The target is a cell wall-binding protein from Erwiniaceae.

Target sequence: MKKLRILSAAAIVFALAGCNSEPSETDITQAVQKNIDDANARVQKMAGSAIQTDGFMTKLHSLRKISCDQAGKGAQYNCKVEVDITAPFVGERKSVTQISLVKDNGSWDVVQ

Starting antibody Fv, with heavy (HC) and light (LC) chains each numbered sequentially: VH: QVQLQESGPGLVKPSQTLSLTCSFSGFRVFFFISIDGWIRQPSGKGLEWLAYIDFFSFTKYNPSLKSRLTISKDTSKNQVSLKITSVTAADTAVYFCARTFAIVLEYWGQGTLVTVSS VL: DIQMTQSTSSLSASVGDRVTITCRASQRKKNVTAWYQQKPGKAVKLLIYYTRNTASGVPSRFSGSGSGTDYTLTISSLQQEDFATYFCQQSSSSPVTFGQGTKLEIK

Backbone model:
Amino acid sequence: MKKLRILSAAAIVFALAGCNSEPSETDITQAVQKNIDDANARVQKMAGSAIQTDGFMTKLHSLRKISCDQAGKGAQYNCKVEVDITAPFVGERKSVTQISLVKDNGSWDVVQ
Amino acid sequence: QVQLQESGPGLVKPSQTLSLTCSFSGFRVFFFISIDGWIRQPSGKGLEWLAYIDFFSFTKYNPSLKSRLTISKDTSKNQVSLKITSVTAADTAVYFCARTFAIVLEYWGQGTLVTVSS
Amino acid sequence: DIQMTQSTSSLSASVGDRVTITCRASQRKKNVTAWYQQKPGKAVKLLIYYTRNTASGVPSRFSGSGSGTDYTLTISSLQQEDFATYFCQQSSSSPVTFGQGTKLEIK
């Protein structure tokens, strides 16, 4: 097998990793899921073992990246996404919303 | 440490729009899945929930007031705002903002009095 | 919507008394009731969440109980700083609703 195929795959990887520095759909999903996991852990900690908590948890069913725009000159991006989510009080809903993200030390975090 | 502070006009004339802002500070732990809300209390009366907005900007309104209420947030300023249109004397109350993570109102502001009077 | 009723609007008691404040839901609900303490000019304070759990920093003399439609807040030995208005809240369904409040006054 010629090494040219390996170079082409590496070029694709570099293009994706270096291109415009905006978060991918996977990056956005992972950052959002991390925050959901943290919130759900707090619900479980507050409820202890005595209360059924499955009605008070947030569940992300899907997230689709629509667009991202750089916010000013920093590493922050404002991303429009469609989310399908089950949340306390509201139940399951699918809607378009905006999420702000910042890249810190190789990973993306949601900015409140 | 954590602080919620209401800001409002104090006095509003009937038929005008009441605007309130809640400023959040001291949140260094990331509670991105939060629900922010407004509650009011007329003098000598109980608490009435008005509106909330969640992390995804989904809103819910008290149905008895829904047509007059708008809740919004500005994440760059750490602020949540409430507007009430066409106010009357019945809208005179102390207005509180609150933040919840897990369906209980864990953090409250000290409240701001709004009087609707000619 | 689930309405919460506190049938007692005012209650007189002395320091050291055991006090029970009750709250009734208009229909059967999950055990998601909270209790709050309100003093004039101060931020509202969460006392009890999920019916019986005590919030951080709340004295052990405060306890909550209940199920179905009937819920209680108990103060086992009333202190001078406990004279305040107490509200119950349900959050089993949207919208969240509050009881009318019970003012606890010095006898």

All structures and binding effects here are computed, and experiments might show something different.

## Variant 1: CDR-H1

With HC F31I and HC F32G, predicted binding is stronger. Both phenylalanines only graze the target, whereas HC Ile31 settles against the target's helix at Val32, Asn35 and Ile36, with a backbone hydrogen bond to Asn35. HC Arg28 gains a salt bridge to target Asp38, though HC Glu106 loses one to target Arg42. Trading two bulky rings for a branched side chain and a flexible glycine probably lets the loop fit the helix. This becomes the parent.

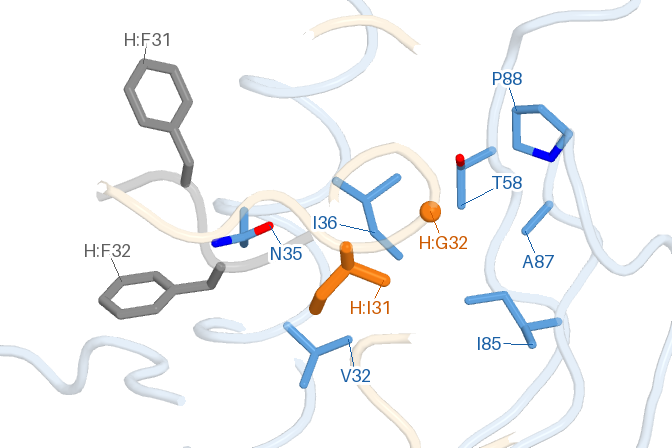
HC F31I and F32G near target Val32, Asn35 and Ile36, with the old binder overlaid on the new pose, old side chains gray, new ones orange and target residues blue. In every panel, a dashed line is a polar contact in that particular model; the text goes by what most predictions agree on, which may be fewer bonds.

## Variant 2: CDR-H1, H2 and L1

HC G32Q, HC D54S and LC V32Q come out behind in the prediction. LC Gln32 still meets target Phe56, but the pose shifts and CDR-H1 loses its new salt bridge. The loop may have little room for a side chain at HC position 32.

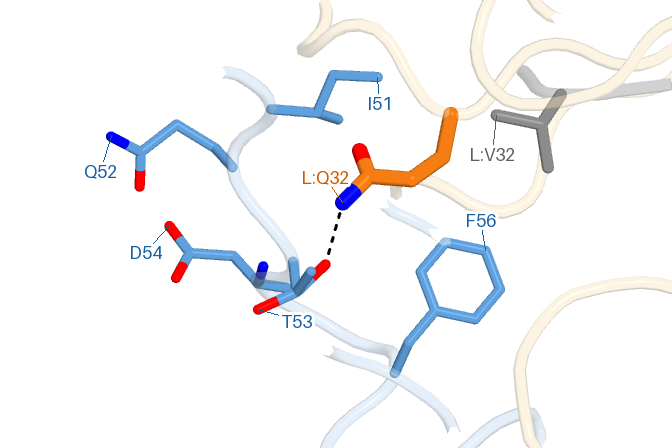
LC V32Q beside target Ile51, Asp54 and Phe56.

## Variant 3: CDR-H1 and L3

HC V29N, HC I33A and LC S92Y are expected to enhance affinity. HC Asn29 keeps the backbone hydrogen bond to target Asn35 and adds one to Gln112. Shortening HC Ile33 appears to make room at target Ala39 and Val43, which HC Phe101 now covers, and the HC Glu106 salt bridge returns. LC Tyr92 reaches target Phe56, where serine had no steady contact. All three mutations carry forward.

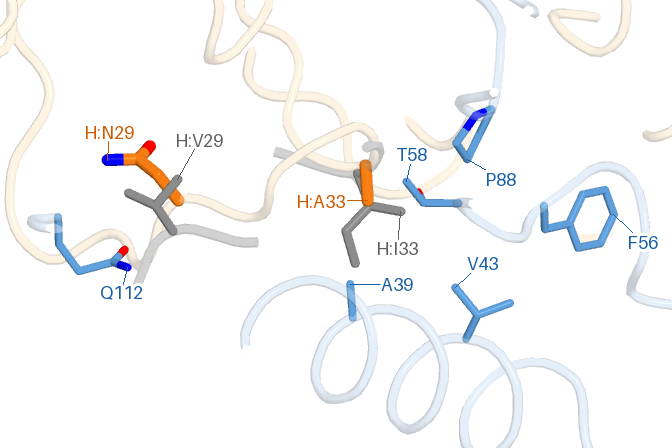
HC I33A and V29N with target Ala39, Val43 and Gln112.

## Variant 4: Three aromatic positions

Predicted binding is much weaker with HC F30I, HC F56Y and the framework mutation LC Y49N. HC Ile30 gives up the ring's packing against target Asp38 and Ala39. In CDR-H2, HC Tyr56 loses the backbone hydrogen bond to target Thr97 and bonds to Asn35 as the binder moves, perhaps because a hydroxyl suits the nonpolar strand surface poorly. LC Asn49 still touches target Met46 but loses tyrosine's hydrogen bond to its backbone.

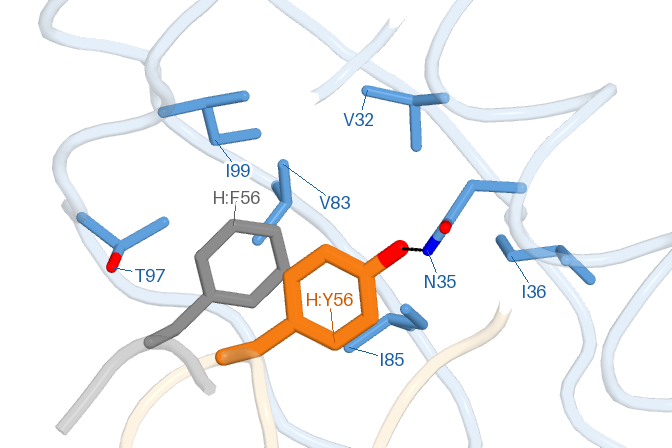
HC F56Y among target Val32, Asn35, Ile85, Thr97 and Ile99.

## Variant 5: CDR-H2 and L3

Together, HC F56L and LC V96W are predicted to stabilize the complex. Leucine preserves the backbone bond to target Thr97 and the packing against Thr97 and Ile99, so a ring seems unnecessary here. Tryptophan offers target Phe89 a broader face than valine does, while LC Ser94 joins that contact and HC Tyr52 reaches target Val90. Either mutation could drive the gain, and both enter the parent.

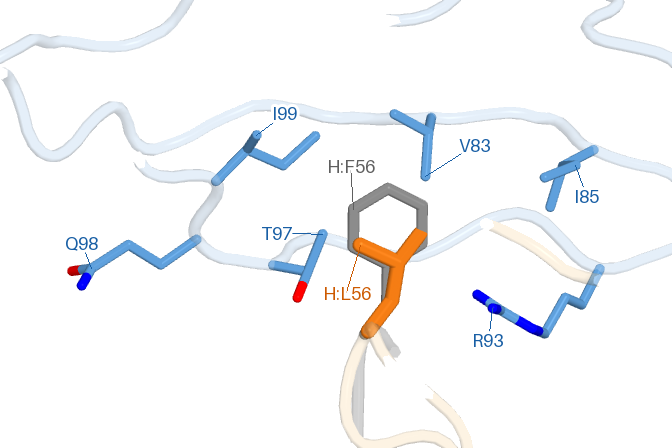
HC F56L beside target Val83, Thr97 and Ile99.

## Variant 6: CDR-H1, H3 and L2

The combination of HC F30S, HC I103G and LC A55E is expected to reduce affinity. Serine only brushes the helix that HC Phe30 covered, and glycine removes the packing of HC Ile103 against target Phe56, Pro88 and Phe89. LC position 55 has no steady contact either way, so lost hydrophobic surface is the likelier cause.

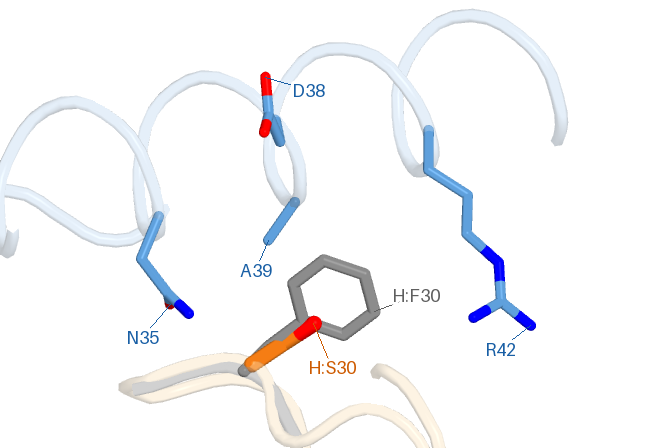
HC F30S near target Asn35, Asp38 and Ala39.

## Variant 7: CDR-H1, H2 and L3

HC R28K, HC D54G and LC S91F come out far behind in the prediction. Two salt bridges disappear, from HC Arg28 to target Asp38 and from HC Asp54 to target Arg93, and the binder repositions. LC Phe91 gains packing against target Phe56, apparently too little to compensate.

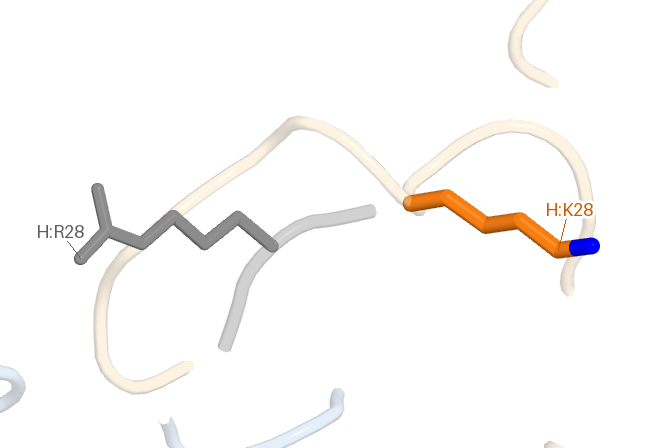
HC R28K with the old binder overlaid on the new pose and no target residue close enough to draw.

## Variant 8: CDR-H2, H3 and L3

Predicted binding is weaker with HC L56S, HC A102V and LC S94M. HC Ser56 leaves target Thr97 and Ile99 for a hydrogen bond to Arg93, and is probably too small and polar to replace leucine. HC Val102 fits more closely than alanine against target Phe56 and Pro88, and LC Met94 stays on target Phe89, but neither rescues the variant.

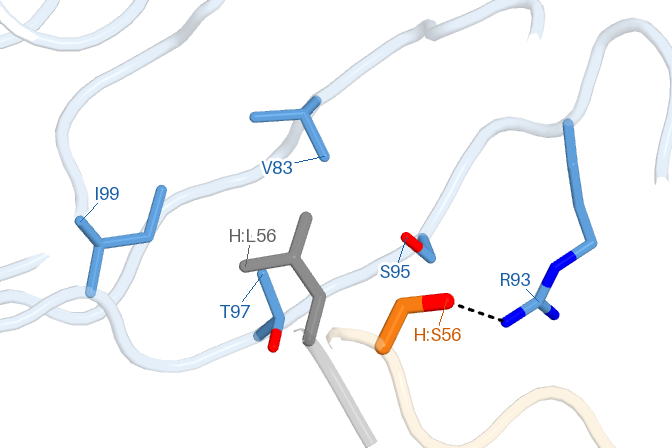
HC L56S with target Arg93, Thr97 and Ile99.

## Variant 9: CDR-H2 and L2

HC F58W with LC Y50I leaves predicted binding about the same. The larger HC ring keeps target Arg93 and adds Ile85 and a hydrogen bond to Ser95. LC Ile50 holds target Ala47 and Phe56 but loses Met46. Gains and losses may cancel, and the parent stays.

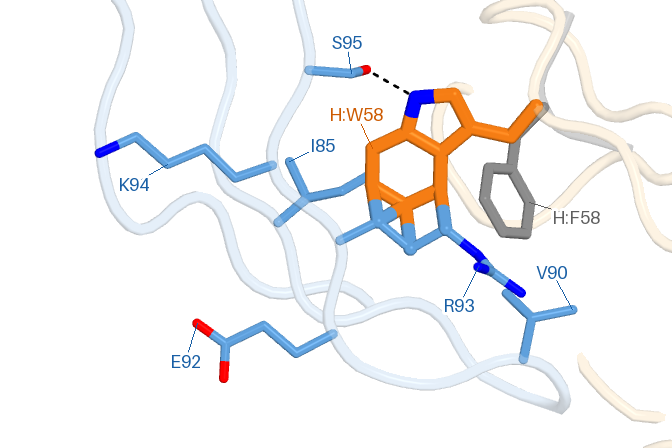
HC F58W beside target Ile85, Arg93 and Ser95.

## Variant 10: CDR-L2 and L3

LC Y50W, LC Y92M and LC S94L are predicted to destabilize the complex. Tryptophan adds target Val43 to the old contacts, and leucine remains against target Phe89. LC Met92, however, leaves target Gly55 and Phe56, and uncovering that loop may outweigh the added packing.

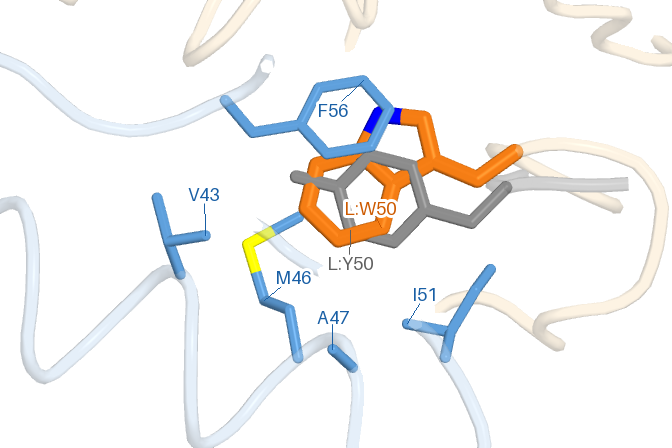
LC Y50W among target Val43, Met46, Ala47 and Phe56.

## Variant 11: CDR-H3 and L3

HC F101Y, HC E106D and LC S94Y are expected to reduce affinity sharply. HC Phe101 spans target Ala39, Arg42, Val43 and Met46, but in the shifted pose tyrosine keeps only Arg42, suggesting that this helix face has no place for a hydroxyl. HC Asp106, one carbon shorter than glutamate, loses the salt bridge to target Arg42. LC Tyr94 retains contact with target Phe89.

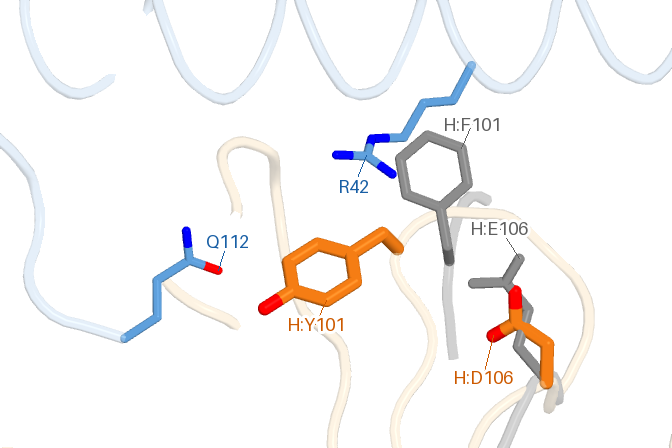
HC F101Y and E106D with target Arg42 and Gln112, the old binder overlaid on the new pose.

## Variant 12: CDR-H1

The pair HC R28K and HC N29T comes out behind in the prediction. Lysine keeps the salt bridge to target Asp38 but lacks arginine's packing there. Threonine keeps the backbone bond to target Asn35 and drops the one to Gln112. Preserving charge and polarity seems insufficient in this loop.

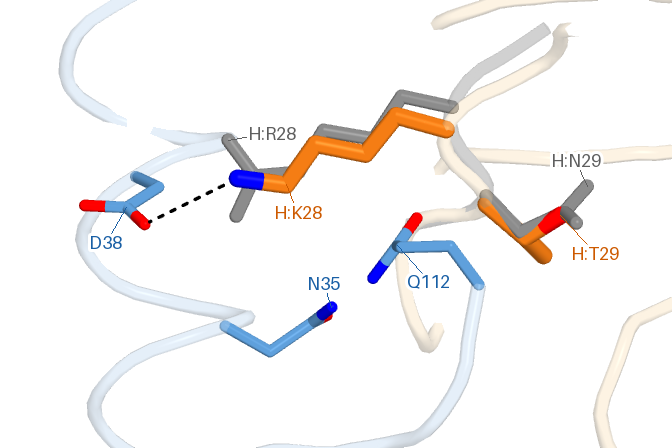
HC R28K and N29T near target Asn35, Asp38 and Gln112.

## Variant 13: CDR-H1 and L3

With HC R28K, HC S34I and LC W96F, predicted binding is much weaker. This time lysine leaves target Asp38, and HC Leu56 loses its hold on target Thr97 and Ile99. LC Phe96 still meets target Phe89. HC position 34 has no steady contact before or after, so any effect it has is probably indirect.

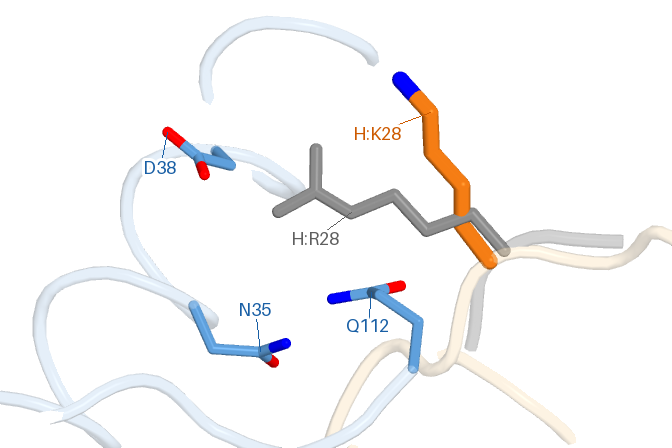
HC R28K with target Asn35, Asp38 and Gln112.

## Variant 14: CDR-L3

The prediction is essentially unchanged by LC Y92M and LC S94Q. Here methionine keeps tyrosine's contacts with target Gly55 and Phe56, so its departure in variant 10 probably depends on the accompanying mutations. Glutamine stays on target Phe89 and adds a hydrogen bond to the Val90 backbone, without net benefit. The parent is retained.

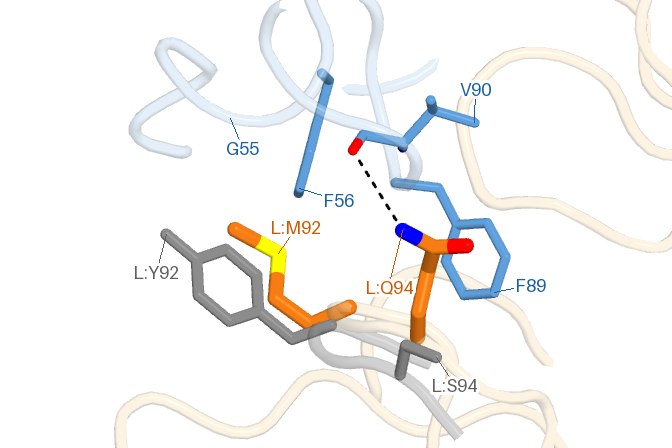
LC Y92M and S94Q beside target Gly55, Phe56, Phe89 and Val90.

## Variant 15: CDR-H1, H2 and L1

HC G32V, HC L56E and LC V32I are predicted to destabilize the complex severely. HC Val32 takes the helix site that HC Ile31 occupies in the parent, as though the loop slips by one residue, and the salt bridge to target Asp38 breaks. HC Glu56 abandons target Thr97 and Ile99 for Ile85 and Ser95, plausibly to avoid burying its charge. LC Ile32 loses valine's contact with target Phe56.

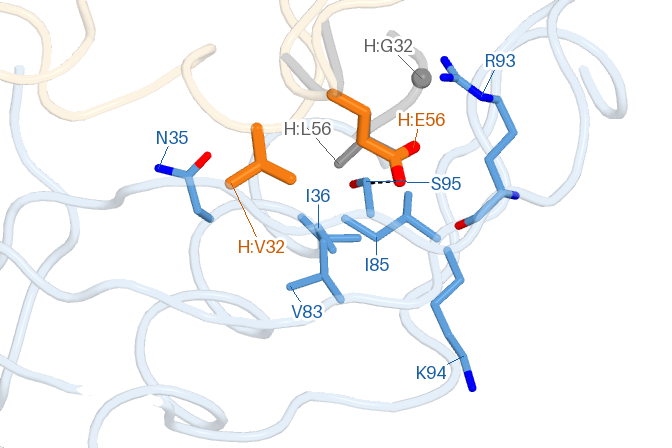
HC L56E and G32V near target Asn35, Ile36, Ile85 and Ser95, the old binder overlaid on the new pose.

## Variant 16: CDR-H1 and L3

HC F30Y and LC W96F come out level with the parent in the prediction and are not kept. Tyrosine preserves packing against target Asp38 and Ala39 and adds Arg42, while phenylalanine replaces tryptophan against target Phe89. Both sites seem to accept another ring, which suggests the loss in variant 13 owes more to its HC mutations.

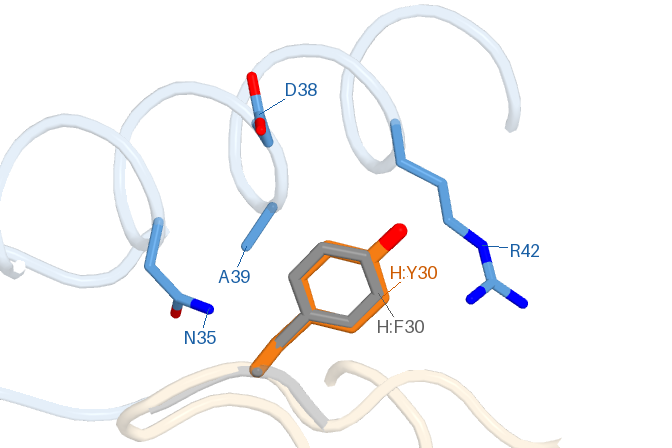
HC F30Y beside target Asp38, Ala39 and Arg42.

## What the predictions favor

The best design is variant 5, with far stronger predicted binding than the start. It carries HC V29N, F31I, F32G, I33A and F56L, plus LC S92Y and V96W.

Final sequence: VH: QVQLQESGPGLVKPSQTLSLTCSFSGFRNFIGASIDGWIRQPSGKGLEWLAYIDFLSFTKYNPSLKSRLTISKDTSKNQVSLKITSVTAADTAVYFCARTFAIVLEYWGQGTLVTVSS VL: DIQMTQSTSSLSASVGDRVTITCRASQRKKNVTAWYQQKPGKAVKLLIYYTRNTASGVPSRFSGSGSGTDYTLTISSLQQEDFATYFCQQSYSSPWTFGQGTKLEIK

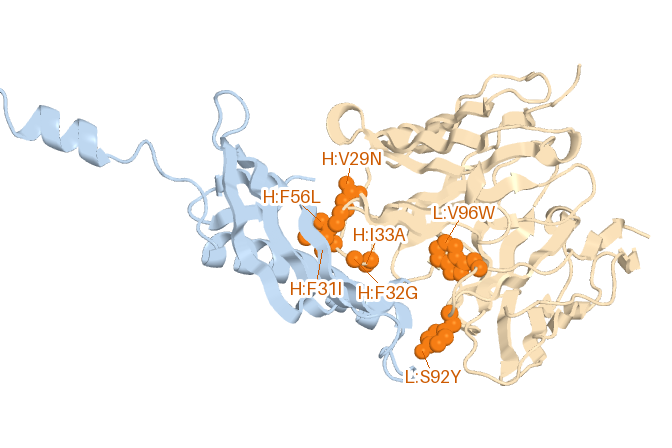
The final complex, with the target pale blue, the binder pale orange and side chains that differ from the start as orange spheres.

Because mutations come in groups, preferences at single positions are inferences. Along the target's helix, the predictions favor HC Arg28 and HC Glu106 pairing with target Asp38 and Arg42, backbone hydrogen bonds from HC Asn29 and HC Ile31, an aromatic ring at HC 30, and nonpolar packing from HC Ile31 and HC Phe101. Small residues at HC 32 and 33 appear to let these fit together, while LC Tyr49 and LC Tyr50 cover target Met46.

On the target's strands, they favor a hydrophobic residue such as leucine at HC 56 against Thr97 and Ile99, with HC Asp54 opposite target Arg93. The target's loop residues Phe56 and Phe89 suit HC Ile103, tyrosine or possibly methionine at LC 92, and an aromatic ring at LC 96.

The predictions disfavor variants with lysine at HC 28, a larger residue than glycine at HC 32, polar groups at HC 56 or 101, or shortened side chains at HC 30, 54, 103 or 106. Extra contacts elsewhere generally fail to make up for losing these anchors.